Biochemist: The target is the Lar-family restriction alleviation protein from Photorhabdus.

Target sequence: MKDELNLPCECGGTAVLCWSLWGDKYSYRHKCVRCQDESISYDTPEESASAWMKRMSEAIENHFKTQ

Starting minibinder: SKLKREIIKFAKEQIKKIAEKLAEKGYDRDEVEEIAREVAEEPGAEELARILRRLARLVKGDPKLQKKVNALIRIVELAA

This is the structural model for those sequences.
């Protein structure tokens, strides 16, 4: 996988795409190499990327709720 | 690619959301309205990055929000 699926983390670091193979089934997740924040696993790299972006959206929303 | 289109859609949504909140808080109305207009004109990734850099400057007084805007810039640059 090219690093185009790497995403920024809210902490300022980079969340990398990780994958595991169990039997014949792949799973994918994102993990920030700086703060170690890690998502749950998804069936495709694209789902993992979408979920990571959704976490960022929620963080922005929560910022305004706590002002 | 599908991811690039998803990134552009995501960035537009976040800019609109942030602009609405800044207007509620009394930030520079002319600048916020211009940002909203530019987003409505179907900007590409390079244009979104420029809009986000303006937004980052506008929110310098809120370091936590500025950090989130800077992260959005990094995401949009993946689609450029």
């Amino acid at each position: 996988m090219k690093d185009e699926l790497n995403l920024p983390c809210e902490c300022g670091g980079t969340a990398v795409l990780c994958w595991s193979l169990w039997g014949d089934k792949y799973s994918y997740r994102h993990k920030c190499v700086r703060c170690q924040d890690e998502s749950i696993s998804y069936d495709t790299p694209e789902e993992s990327a979408s979920a990571w972006m959704k976490r960022m959206s929620e963080a922005i929303e929560n910022h305004f709720k706590t002002q | 690619s599908k991811l690039k289109r998803e990134i552009i859609k995501f960035a537009k949504e976040q800019i609109k959301k942030i602009a609405e909140k800044l207007a509620e808080k009394g930030y520079d109305r002319d600048e916020v309205e211009e940002i909203a207009r530019e987003v409505a004109e179907e900007p590409g990734a390079e244009e979104l990055a420029r809009i986000l850099r303006r937004l980052a400057r506008l929110v310098k007084g809120d370091p936590k929000l500025q950090k989130k805007v800077n992260a959005l810039i990094r995401i949009v640059e993946l689609a450029a």

Structural biologist: Every structure and binding outcome here is predicted rather than measured.

Biochemist: What does Q14H do to the binder?

Structural biologist: Gln14, in helix 1, hydrogen-bonds to target Ser57 and rests against Ile60. With histidine, the modelled interface deteriorates sharply, and no reliable pose emerges. The ring may fit poorly where a flexible amide sat. The starting design remains the template.

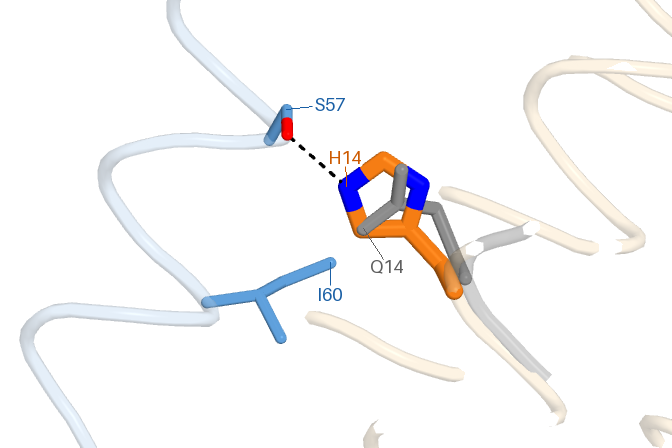
Q14H near target Ser57 and Ile60, with the old side chain gray, the new one orange and target residues blue. Each close-up shows one of several predicted models, with close polar atoms joined by dashes; some don't hold up in repeat predictions, and the text doesn't count them.

Biochemist: And D62A with L78F?

Structural biologist: Loop residue Asp62 hydrogen-bonds to target His63, while Leu78, in helix 4, grazes target Asn6 and Leu7. The pair is predicted to weaken binding greatly, leaving the binder's placement uncertain. Alanine cannot keep that hydrogen bond, but either mutation could be responsible.

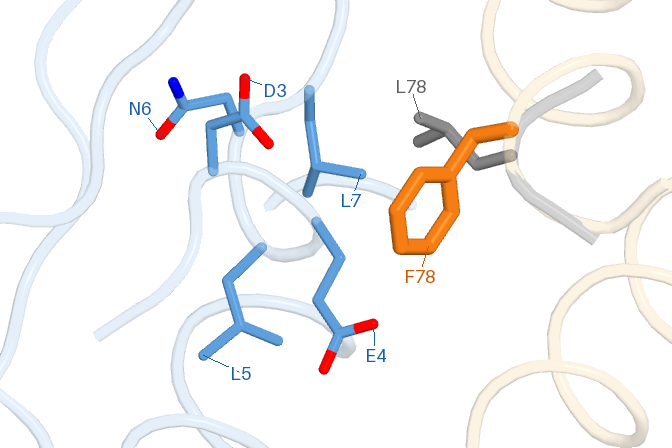
L78F, laid onto the template's pose, beside target Asp3 through Leu7.

Biochemist: What about K21F?

Structural biologist: Lys21, in helix 1, lies against target Phe64. The modelled interface deteriorates. The ring touches target Phe64 and Gln67, but packing elsewhere on target Met53, Ile60 and His63 is reduced, suggesting that its bulk shifts the binder.

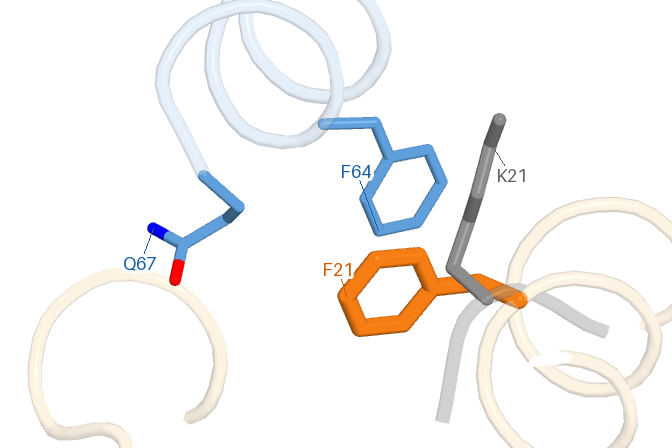
K21F beside target Phe64 and Gln67.

Biochemist: How do I18T and D62E fare?

Structural biologist: Ile18, in helix 1, contacts target Ile60 and Phe64, and Asp62 bonds to target His63. Predicted binding weakens greatly, with no dependable pose. Threonine may cover that hydrophobic patch poorly, or glutamate may overreach the histidine.

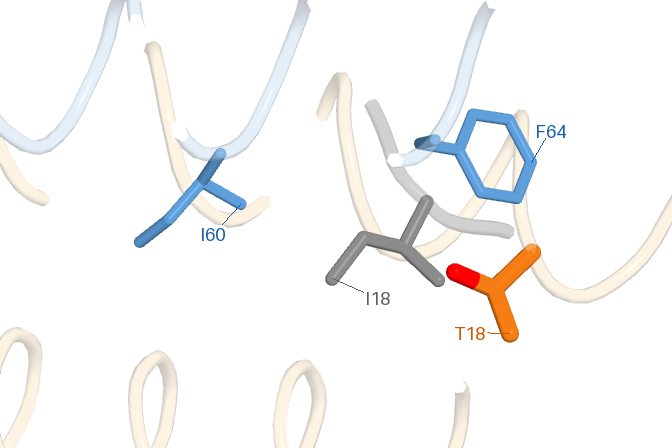
I18T near target Ile60 and Phe64.

Biochemist: What about K25R with K68L?

Structural biologist: Lys25, in helix 1, touches target Phe64 and Gln67. Lys68, in helix 4, forms a salt bridge with target Glu10 and lies along Ala59, Ile60 and His63. The modelled interface improves, and this mutant becomes the template. Arg25 hydrogen-bonds to target Gln67 and the Phe64 backbone. Leu68 gives up the salt bridge but keeps target Ala59 and Ile60, which plausibly suit a nonpolar neighbour. Either mutation could supply the gain.

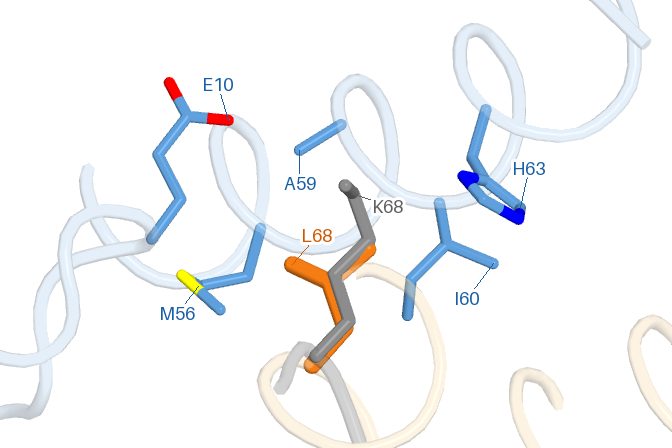
K68L among target Glu10, Ala59, Ile60 and His63.

Biochemist: And L65V with L78F?

Structural biologist: In helix 4, Leu65 sits against target His63 and Phe64, and Leu78 skims target Glu4, Asn6 and Leu7. The modelled interface deteriorates severely. Val65 keeps both partners and Phe78 makes little contact, while helix 1 loses hydrogen bonds to target Ser50 and Ser57. L78F has now appeared in two poor mutants, though never alone.

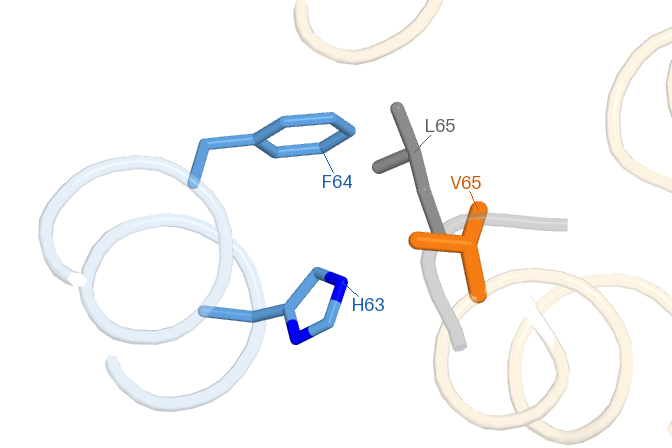
L65V beside target His63 and Phe64.

Biochemist: What happens with Q14R and A71L?

Structural biologist: Gln14 meets target Ser57 and Ile60, and Ala71, in helix 4, touches target Pro8. Together the mutations are predicted to weaken binding markedly. Arg14 retains its partners and Leu71 reaches target Glu10 and Met56, but binder Lys17 loses its salt bridge to target Glu61. Arginine may disturb that nearby lysine, although its effect is not isolated.

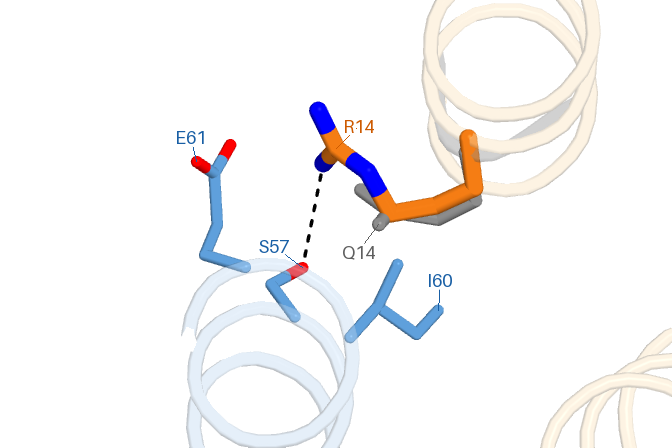
Q14R near target Ser57, Ile60 and Glu61.

Biochemist: And K17F with I75L?

Structural biologist: Lys17, in helix 1, has that salt bridge and a hydrogen bond to target Ser57. Ile75, in helix 4, contacts target Pro8 and Met53. The pair is predicted to strengthen binding, and both mutations enter the template. Phe17 lies across target Ile60, Glu61 and Phe64, while Leu75 adds target Met56. Broader hydrophobic burial seems to outweigh the lost polar bonds, with the credit undivided between the two.

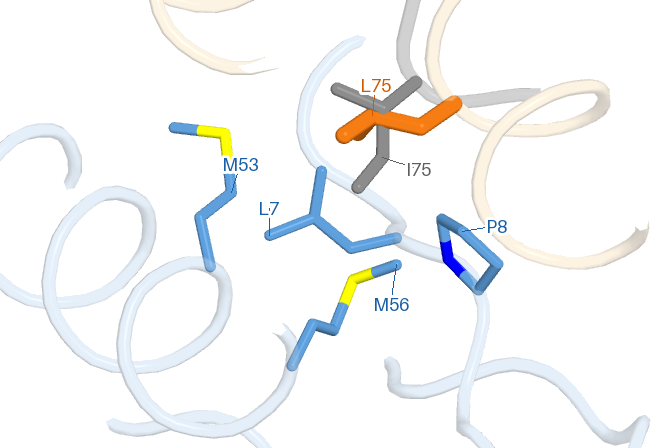
I75L among target Leu7, Pro8, Met53 and Met56.

Biochemist: What does L65S do?

Structural biologist: Leu65 leans on target His63 and Phe64. Predicted binding is essentially unchanged, so the template stays. Serine hydrogen-bonds to that histidine and still touches the phenylalanine, perhaps compensating for its smaller surface.

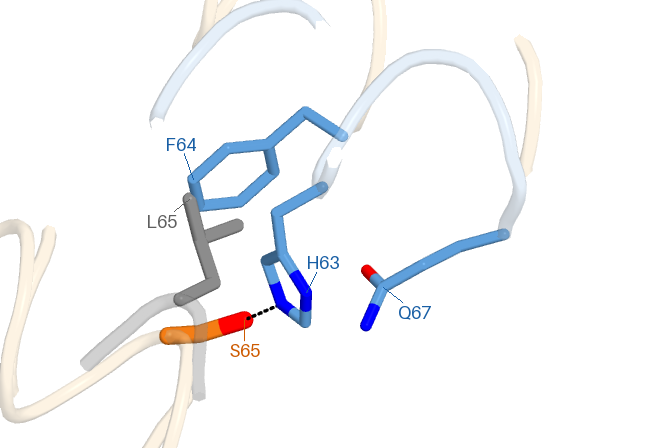
L65S near target His63, Phe64 and Gln67.

Biochemist: And F10W?

Structural biologist: Phe10, in helix 1, covers target Met53 and Ser57. The modelled interface deteriorates sharply. Tryptophan touches target Met53 and Met56 and hydrogen-bonds to Ser57, but binder Glu6 loses target Ser50 and Met53, and binder Lys67 loses its bond to the target Cys11 backbone. The larger ring probably displaces its surroundings.

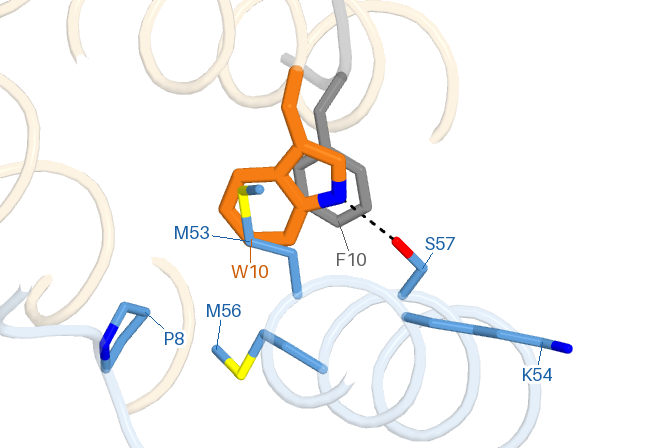
F10W beside target Met53, Met56 and Ser57.

Biochemist: How about L68E with L78Q?

Structural biologist: Leu68 contacts target Ala59 and Ile60, and Leu78 rests on target Leu7. These mutations are predicted to weaken binding. Gln78 hydrogen-bonds to the target Asn6 backbone, but Glu68 sits close to target Glu10, making charge repulsion a likely contributor.

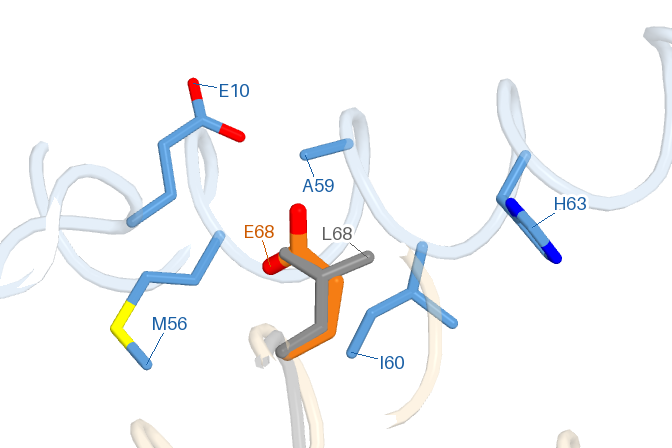
L68E near target Glu10, Ala59 and Ile60.

Biochemist: And L3Y with D62V?

Structural biologist: Leu3, in helix 1, brushes target Glu4, Leu5, Ala49 and Met53, while Asp62 bonds to target His63. The modelled interface deteriorates. Tyr3 meets target Leu5 and hydrogen-bonds to the Glu4 backbone, but Val62 scarcely reaches the histidine. Losing the loop's hydrogen bond may cost more than tyrosine adds.

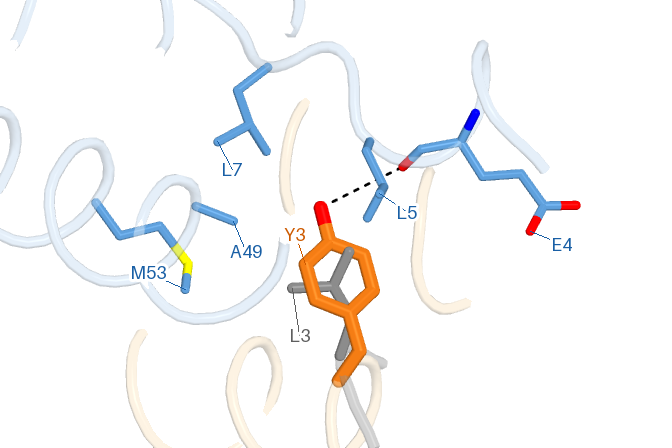
L3Y among target Glu4, Leu5, Ala49 and Met53.

Biochemist: What about K60R?

Structural biologist: Lys60 lies in a binder loop without a consistent target partner. The modelled interface holds about level, and the template keeps lysine. Arginine finds no partner either, which presumably explains the indifference.

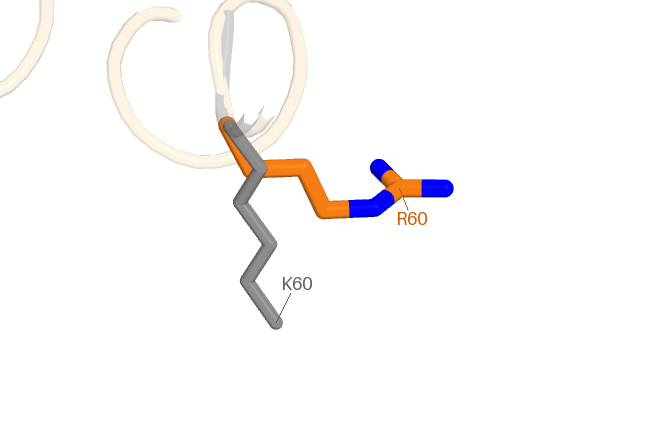
K60R, with no target residue close enough to draw.

Biochemist: And Q14N with L72I?

Structural biologist: Gln14 touches target Ser57 and Ile60, and Leu72, in helix 4, shares that isoleucine. Binding is predicted to weaken. Both replacements still reach target Ile60, and Asn14 hydrogen-bonds to target Ser57, so local contacts explain little. Elsewhere, packing on target Cys11 and Met56 is reduced.

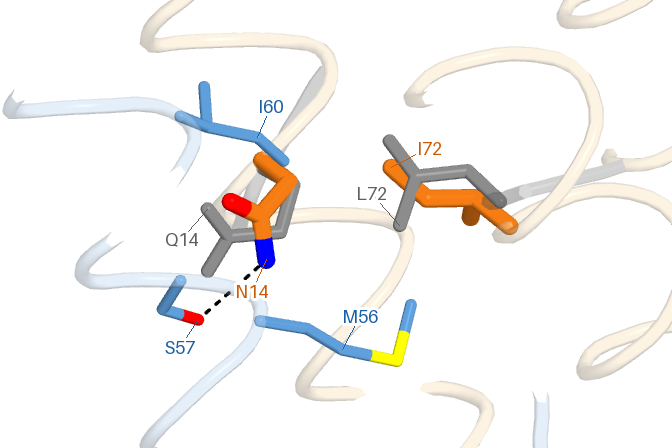
Q14N and L72I near target Met56, Ser57 and Ile60.

Biochemist: What does A71M do?

Structural biologist: Ala71 only grazes target Pro8, Cys9 and Met56. The modelled interface improves, making this the template. Met71 settles against all three plus target Glu10, and binder Leu68 gains target His63. A long, flexible side chain appears to fill space that alanine left empty. Leucine's earlier showing here could reflect its branching or the accompanying Q14R.

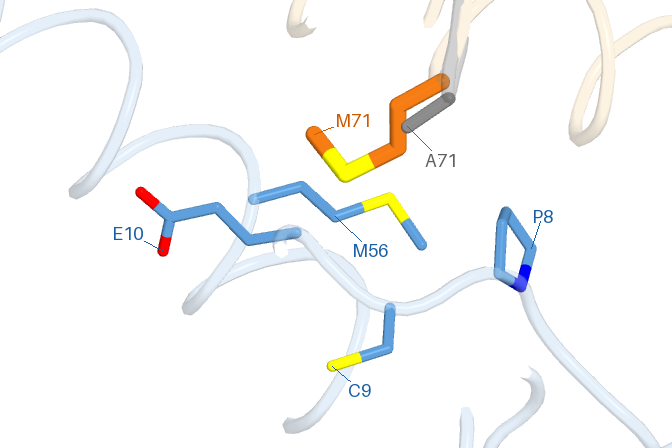
A71M among target Pro8, Cys9, Glu10 and Met56.

Biochemist: And L68F with L75I?

Structural biologist: Leu68 contacts target Glu10, Ala59, Ile60 and His63, and Leu75 contacts target Pro8, Met53 and Met56. The pair is predicted to weaken binding. Both positions keep their partners, but binder Gln14 and Leu72 lose target Ile60. The ring may wedge them away, though restoring Ile75 could also contribute.

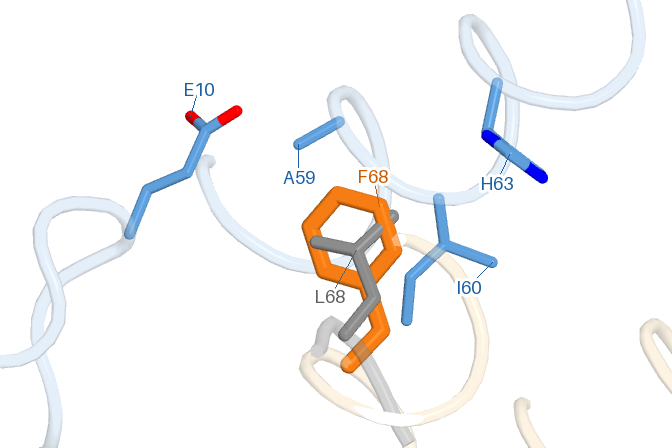
L68F beside target Glu10, Ala59, Ile60 and His63.

Biochemist: How do K21L and L78A fare?

Structural biologist: Lys21 rests on target Phe64, and Leu78 on target Leu7. The modelled interface deteriorates. Leu21 keeps its partner, but Ala78 has no lasting contact, and binder Phe17 loses target Phe64. Either loss of packing could matter.

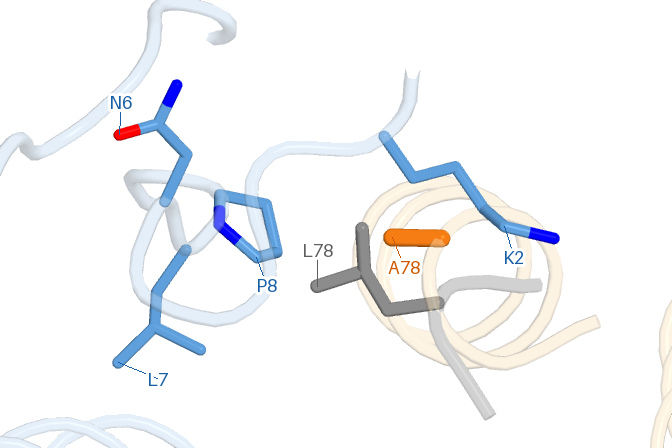
L78A near target Asn6, Leu7 and Pro8.

Biochemist: Which design is best overall?

Structural biologist: The template carrying K17F, K25R, K68L, A71M and I75L. Its modelled interface is confident and greatly improved over the start.

Final sequence: SKLKREIIKFAKEQIKFIAEKLAERGYDRDEVEEIAREVAEEPGAEELARILRRLARLVKGDPKLQKLVNMLIRLVELAA

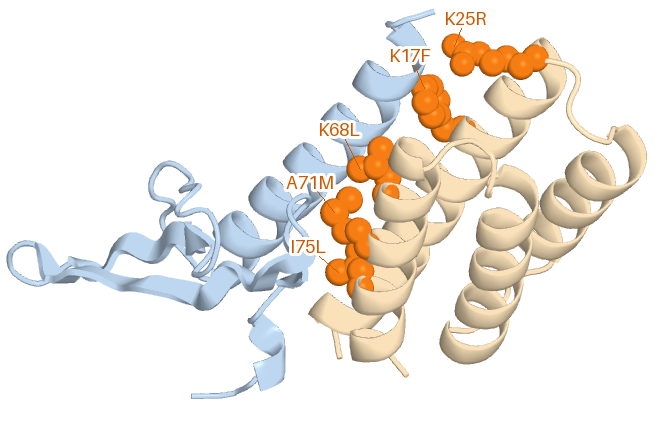
The final complex, with the target pale blue, the binder pale orange and mutated side chains as orange spheres.

Biochemist: What does this target want from a binder?

Structural biologist: The predictions favor closely fitted hydrophobic side chains on two binder helices. In helix 1, Phe10 covers target Met53 and Met56, while Phe17 and Ile18 cover target Ile60 and Phe64. In helix 4, Leu68, Met71, Leu72 and Leu75 span the surface from target Pro8 to Ile60. Only Met71's benefit is shown by a single mutation.

Around that core, they favor hydrogen bonds: binder Glu6 to target Ser50, Arg25 to the target Phe64 backbone, Asp62 to target His63, and Arg74 to target Thr14 and the Gly12 and Gly13 backbone. The binder's Gln14, Asp62 and Leu78 are best kept, although most of that evidence comes from paired mutations. Position 60 tolerates arginine, and 65 tolerates serine.

They disfavor tryptophan at binder position 10, histidine at 14 and phenylalanine at 21, and probably an acidic or aromatic residue at 68. A new contact seems to help only when the surrounding interface stays largely in place.